Engineer: The target is a DUF1292 domain-containing protein from Floccifex: MSSVQIDTYTIIDGTGKPIEVALMDVFEKDGIQYASVSEIIEDEIQDDLYIYRCQNEGMDMTFEEIKSDEEFNEVVKYYMSFYGFD

The starting design is an 86-residue minibinder: MREEIIELLQELDPESPKYPREMRKILEKAKKSDDEELRKTMKKAGKEFMKALKAENPNPEPIRMSKELRRYHIEVHLKALGVKLN

Predicted complex (target, then binder):
């Protein structure tokens, strides 16, 4: 049994295709909650991170594509700034 | 606080899917510290890492955070904090 527990979800990507993702992080900007996720392909969690809006719904979570390019670029910049220590 | 941050960084697993959230939490803890010297030291290391992160990420998505980049991130902070890496 694995010692690492990670939440997984099936979400619909921007092309309408269902994909399986691992929830890598959850963060907040300007009162809006976001998630970084990685795709799971053949039981392997990929290294690349994608950012979605998210909301808790009971014991589950829903994800929404960020449709505004401006919002998306600002959120990505904000998220990456954590790793730059500013 | 410095010793605590060092211990957390040394225990961090760059291979784990929890790495993004755990590294962010460690950096946030250090950022909120009233230890000015710790914050200054880690800010310098963070600027160095951000150069590497941006070089790997010419586009806003996906955010590429390879296992090698994760190891570098841990090492650059430990080295800045005076920890020998051999």
């Amino acid at each position: 049994m694995s010692s690492v527990q990670i939440d997984t979800y099936t979400i619909i990507d921007g092309t309408g295709k269902p994909i399986e993702v691992a929830l890598m992080d959850v963060f907040e900007k300007d009162g809006i909650q976001y998630a970084s996720v990685s795709e799971i392909i053949e039981d392997e969690i990929q290294d690349d991170l994608y950012i979605y809006r998210c909301q808790n719904e009971g014991m589950d979570m829903t994800f929404e594509e960020i449709k505004s390019d401006e919002e998306f670029n600002e959120v990505v910049k904000y998220y990456m700034s954590f790793y730059g220590f500013d | 606080m410095r010793e605590e941050i060092i211990e957390l960084l040394q225990e961090l697993d760059p291979e784990s899917p929890k790495y993004p959230r755990e590294m962010r939490k460690i950096l946030e803890k250090a950022k909120k510290s009233d230890d000015e010297e710790l914050r200054k030291t880690m800010k310098k290391a963070g600027k160095e890492f951000m150069k590497a992160l941006k070089a790997e990420n010419p586009n806003p998505e996906p955010i590429r955070m390879s296992k090698e980049l994760r190891r570098y991130h841990i090492e650059v902070h430990l080295k800045a904090l005076g920890v020998k890496l051999n």

What is the site like?

Analyst: The target offers an aromatic-rich helical stretch with Y79, F82 and Y83, followed by F85 in a loop. Nearby strands carry its M24, D25 and L49, with acidic D47 and D48 alongside. All structures and binding outcomes here are predictions, with no affinity measurements behind them.

Engineer: What does R24W do? Binder R24 forms a salt bridge with target D25, hydrogen-bonds to the V26 backbone and rests against F82.

Analyst: Predicted affinity decreases. Tryptophan keeps only the target F82 contact. Binder R21 takes over the salt bridge but loses its backbone hydrogen bonds, so arginine's polar tip probably matters at 24.

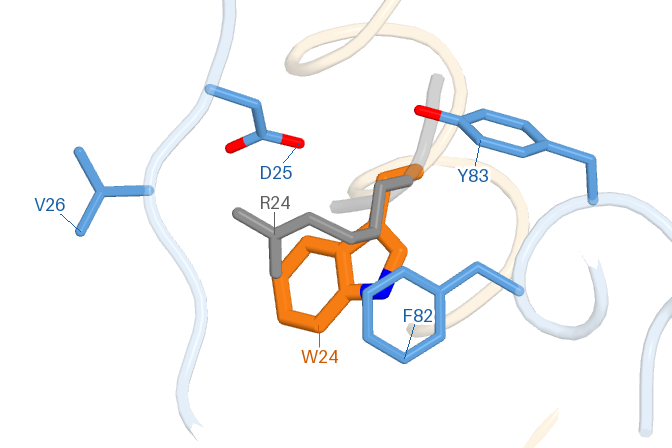
R24W near target D25, V26, F82 and Y83, with the old side chain gray, the new orange and target residues blue. The close-ups each come from a single predicted structure, whose polar contacts are dashed; the discussion ignores those that don't recur across predictions.

Engineer: And I63F? This strand residue pairs with target L49 through the backbone and touches L49, I51, V76 and Y79.

Analyst: Predicted binding is essentially unchanged, so isoleucine stays. The pairing survives while the ring trades target I51 and V76 for M80, apparently an even hydrophobic exchange.

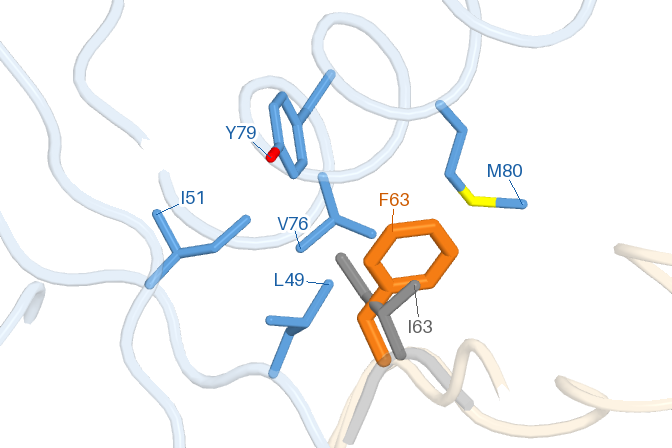
I63F near target L49, I51, V76, Y79 and M80.

Engineer: What about L27F, M50F and R64A together? L27 lies against target Y83 and F85, M50 meets G84, and R64 grazes D48.

Analyst: That design is predicted to bind worse. F27 keeps both partners, F50 leaves target G84 and only brushes M80, and A64 still grazes D48. No single edit can be blamed from this design.

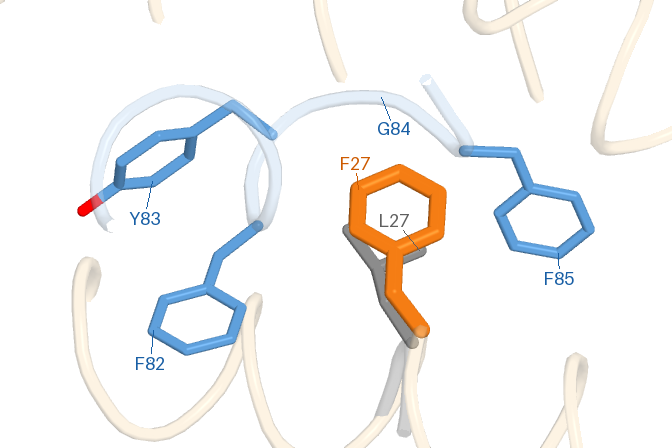
L27F near target F82, Y83, G84 and F85.

Engineer: Take P17I, A30P and K67R. P17 nestles among target V4, I6, M24 and I45, A30 touches F85, and K67 pairs with D47's charge.

Analyst: Predicted affinity decreases sharply, and no reliable bound arrangement emerges. Proline could disrupt the helix at 30, but the edits' effects are entangled.

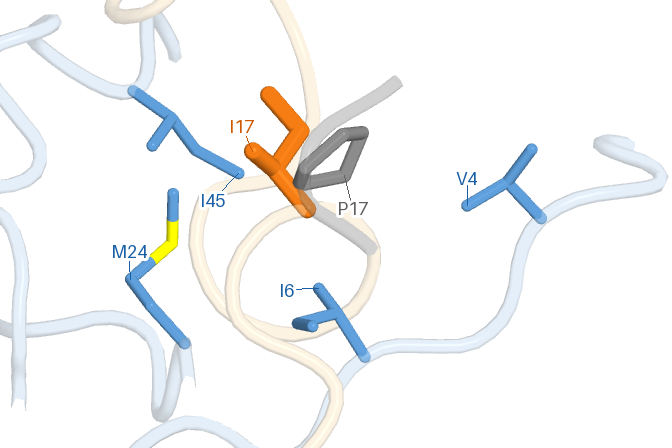
P17I, laid onto the earlier design's pose, near target V4, I6, M24 and I45.

Engineer: How does H77F fare? H77 has no lasting contact with the target.

Analyst: Predicted binding stays about level, and the edit is left out. Phenylalanine reaches target F85, but that extra contact brings no evident gain.

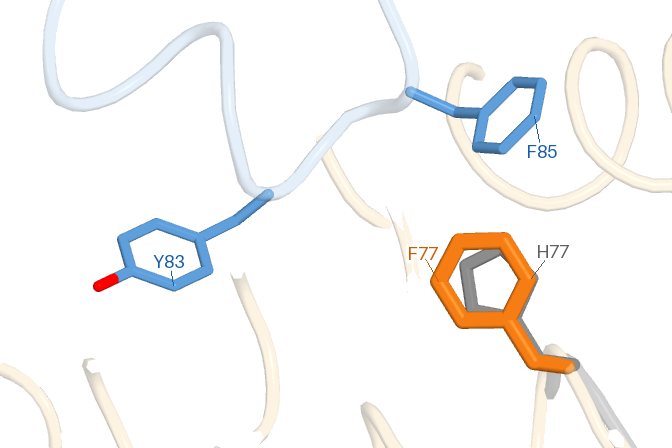
H77F near target Y83 and F85.

Engineer: And P62S? This loop proline sits against target D48 and Y50.

Analyst: Predicted binding is improved, making this the best design so far. Serine touches only target Y50, while binder R64 gains a salt bridge with D47. A more flexible loop may let the adjoining strand settle against the acidic patch.

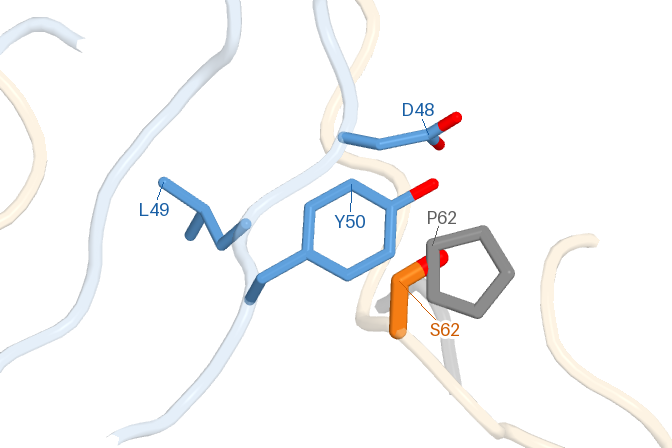
P62S near target D48, L49 and Y50.

Engineer: On that design, what does L27F do alone, where leucine meets target Y83 and F85?

Analyst: Predicted affinity decreases. The ring keeps both partners, but binder P20 loses its backbone hydrogen bond to target Y83, and R21 its packing against D25. The extra bulk may shift their shared helix.

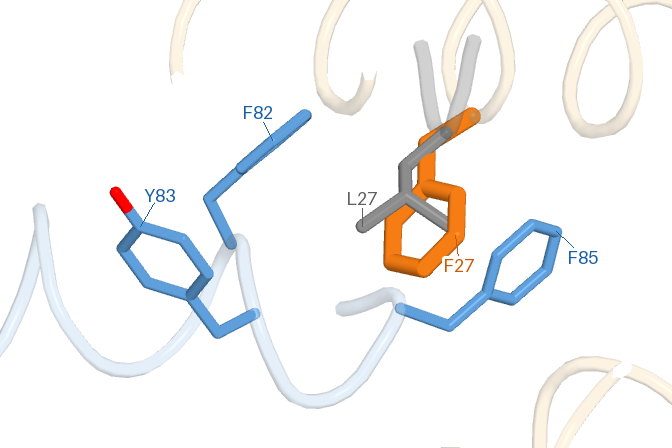
L27F near target F82, Y83 and F85.

Engineer: What about S62V, at the serine touching target Y50?

Analyst: It is predicted to bind worse. Valine adds target D48 and L49, but binder R64 no longer packs against D47. A small polar residue may suit this spot better than valine or proline.

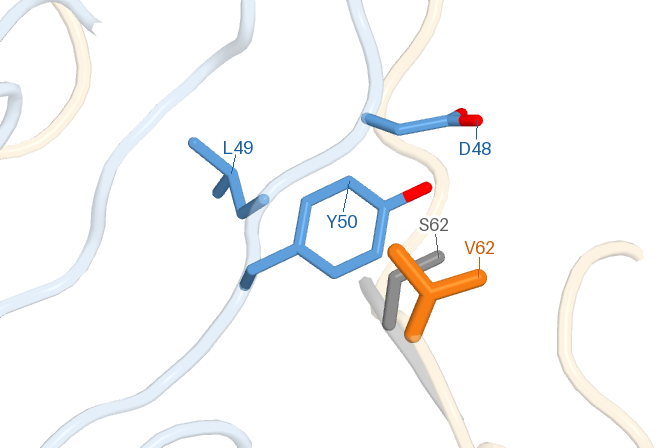
S62V near target D48, L49 and Y50.

Engineer: Consider I63V, R64K and K67A. I63 now touches target V76, Y79 and M80, while R64 and K67 both form salt bridges with D47.

Analyst: Predicted binding is reduced. Valine keeps the backbone pairing but packs only against target M80, and both salt bridges vanish. Either lost packing or lost charge pairing could be responsible.

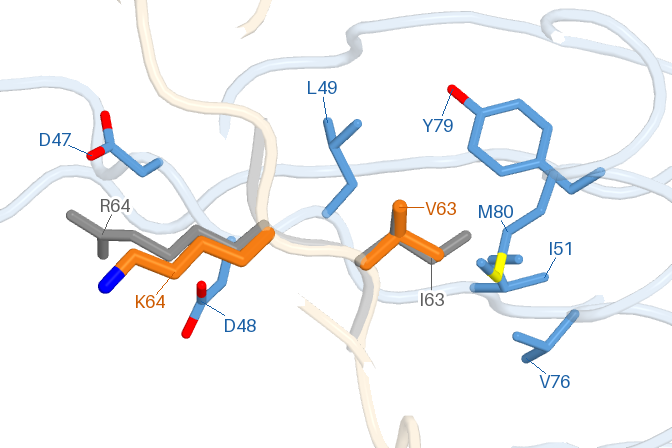
I63V and R64K near target D47, D48, L49, I51, V76, Y79 and M80.

Engineer: And I63Y, among those same target residues, V76, Y79 and M80?

Analyst: Predicted affinity decreases. Tyrosine keeps the backbone pairing but loses target Y79, and binder P60 leaves V76. Since phenylalanine is tolerated in the starting design, the hydroxyl may be awkward in this nonpolar spot.

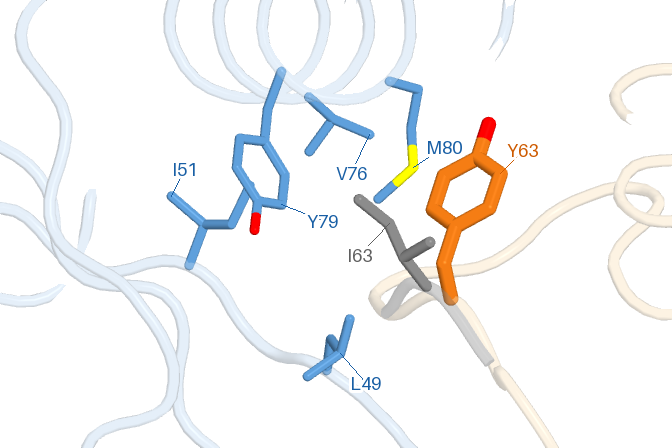
I63Y near target L49, I51, V76, Y79 and M80.

Engineer: What does H73N do? The histidine rests on target Y83 and hydrogen-bonds to its backbone.

Analyst: Predicted affinity increases, and this becomes the best design so far. Asparagine only skims target Y83 and loses the hydrogen bond, so the contacts don't explain the gain.

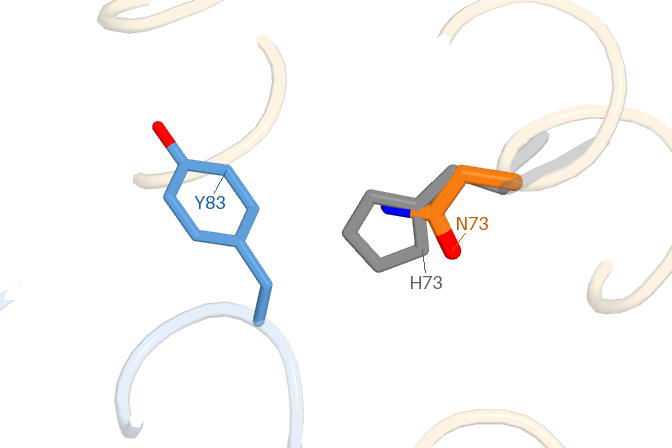
H73N near target Y83.

Engineer: How about P20L? Early in the binder's second helix, P20 touches target M24 and makes a backbone hydrogen bond to Y83.

Analyst: It is predicted to bind far worse. Leucine keeps those interactions and adds packing with target L49 and Y83, but binder P17, R21 and R24 each lose a contact. Proline's compact ring probably helps seat this segment.

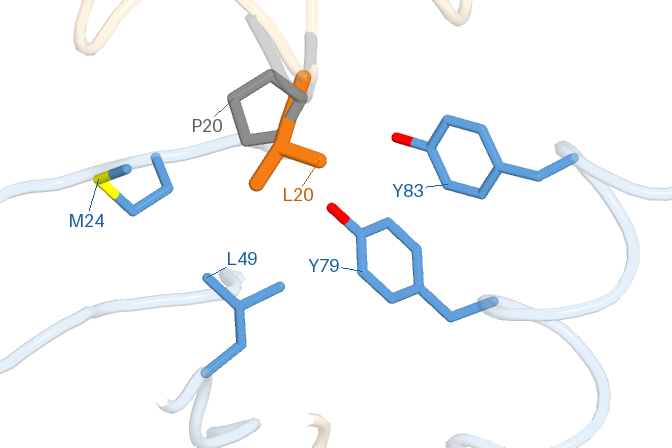
P20L near target M24, L49, Y79 and Y83.

Engineer: And P17I alone, in the loop against target I6, M24 and I45?

Analyst: Predicted binding is greatly reduced. Isoleucine touches the same partners, so contacts offer no explanation. Proline's rigidity may hold the loop in shape.

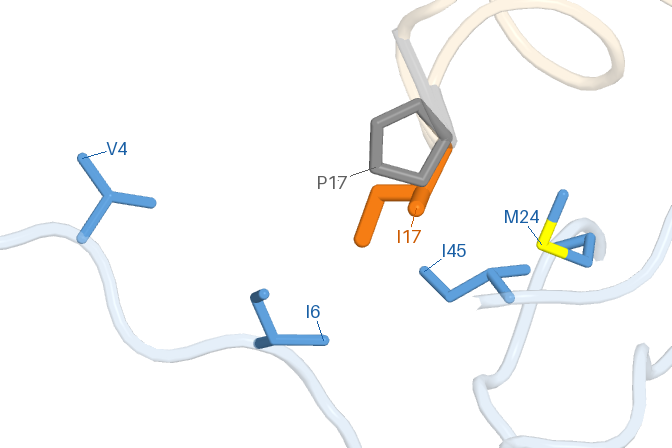
P17I near target V4, I6, M24 and I45.

Engineer: What about S66T? This loop serine just brushes target D47.

Analyst: The design is predicted to bind better and is now the best so far. Threonine packs against target D47, and binder S62 gains a hydrogen bond to D48. The added methyl group may steady this edge of the interface.

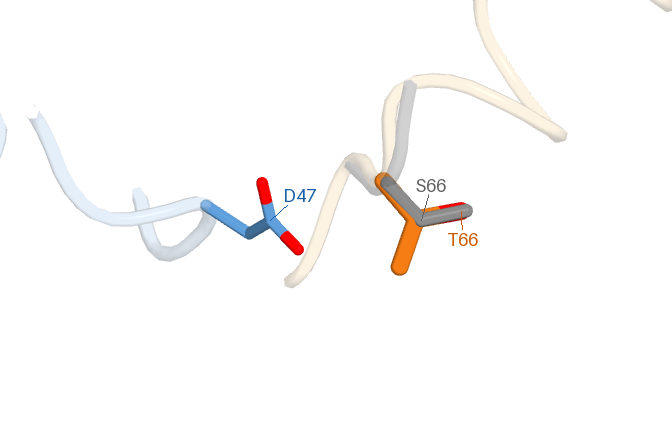
S66T near target D47.

Engineer: And A80E, in the binder's last helix, with no persistent target contact?

Analyst: Predicted affinity decreases steeply. Glutamate makes no stable contact either. A larger, charged side chain might disturb the binder's own fold, though the interface contacts can't confirm that.

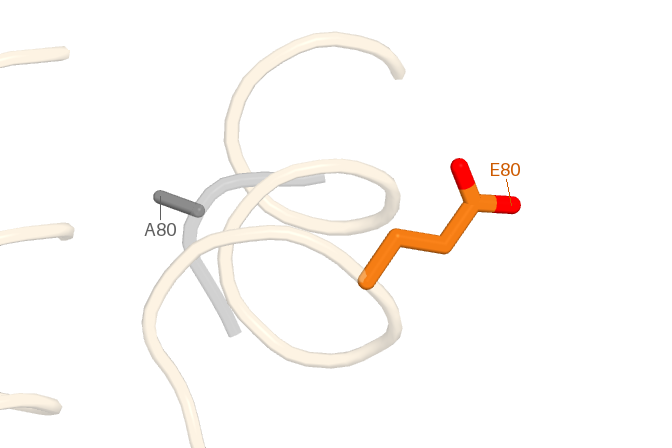
A80E, with the old binder laid onto the new pose and no target residue close enough to draw.

Engineer: How does E15D fare? This loop glutamate also lacks a steady target partner.

Analyst: Predicted binding is about the same, so E15 remains. Aspartate keeps the charge and likewise finds no partner.

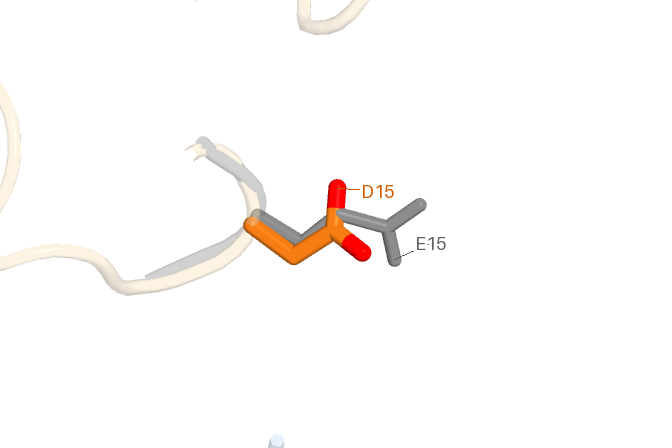
E15D, with no target residue close enough to draw.

Engineer: Take M1P, E61K and H77F together. M1 and H77 have no regular target contact, and E61 grazes target Y50 and F72.

Analyst: Predicted binding is improved, and all three join the best design so far. P1 stays clear, K61 grazes the same residues and F77 meets target F85. Binder N73 now hydrogen-bonds to target Y83's backbone, and M50 reaches M80. Lysine may suit the acidic target, but no edit earns individual credit, and H77F alone is neutral in the starting design.

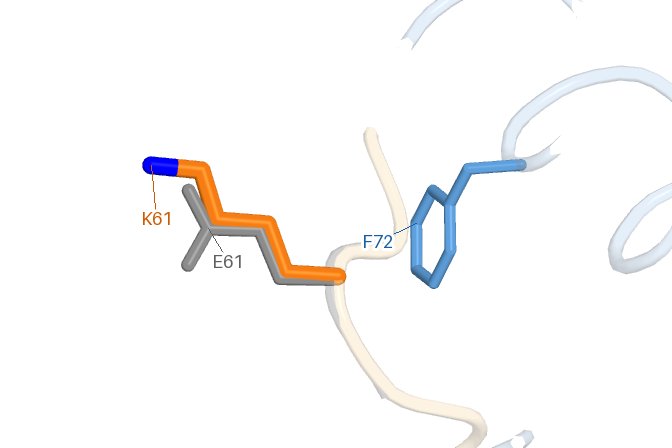
E61K near target F72.

Engineer: What about F49Y, where the binder's ring lies against target Y83?

Analyst: There is little change in predicted affinity, so F49 stays. Tyrosine keeps that contact, suggesting room for a hydroxyl, though binder M50 loses target M80 and G84.

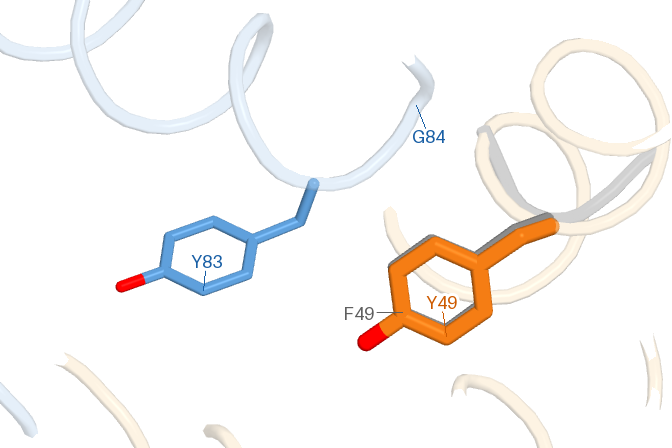
F49Y near target Y83 and G84.

Engineer: And F49E, K61Q and R64W? F49 touches target Y83, K61 skims Y50 and F72, and R64 now forms a salt bridge with D48.

Analyst: That design is predicted to bind much worse. E49 still meets target Y83, Q61 changes little, and W64 touches D47 and D48 without a salt bridge. Binder S62 and N73 lose their hydrogen bonds. Placing charge against an aromatic ring and removing positive charges could both contribute.

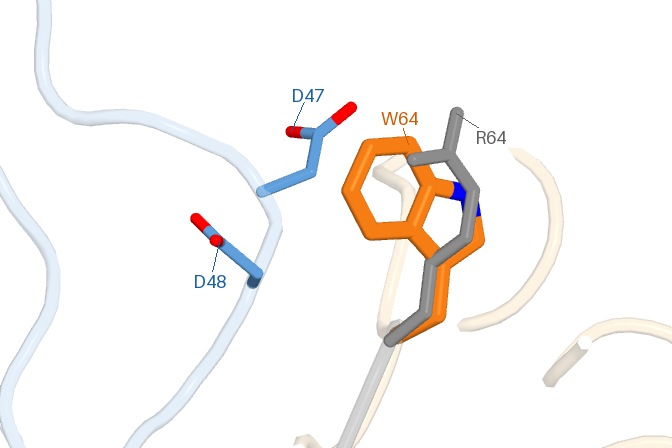
R64W near target D47 and D48.

Engineer: Which design is best overall?

Analyst: The one carrying M1P, E61K, P62S, S66T, H73N and H77F. It has a confidently modelled interface and is predicted to bind far better than the start: PREEIIELLQELDPESPKYPREMRKILEKAKKSDDEELRKTMKKAGKEFMKALKAENPNPKSIRMTKELRRYNIEVFLKALGVKLN

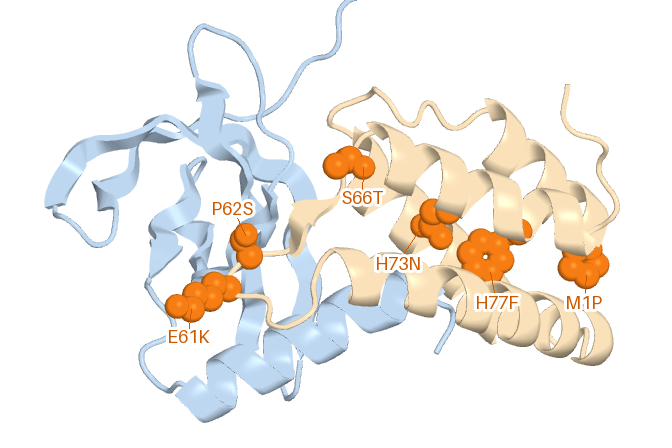
The final complex, with the target pale blue, the binder pale orange and side chains differing from the start as orange spheres.

Engineer: So what does this target want from a binder?

Analyst: The predictions favor hydrophobic cover for target Y83 and F85, with leucine at binder 27 and an aromatic ring at 49. They favor prolines at binder 17 and 20 against the target's M24 region, and arginine at 24 for its D25 and V26 backbone. Binder 63 pairs with target L49 and suits isoleucine or phenylalanine. Around target D47 and D48, the favored pattern is serine at binder 62, threonine at 66 and, less certainly, positive charges at 64 and 67. Asparagine is preferred to histidine at 73.

They disfavor replacing those two prolines with branched hydrophobic residues, and placing tryptophan at 24, phenylalanine at 27, valine at 62, tyrosine at 63 or glutamate at 80. Extra contacts at one position do not ensure better predicted binding, especially when neighbors lose theirs.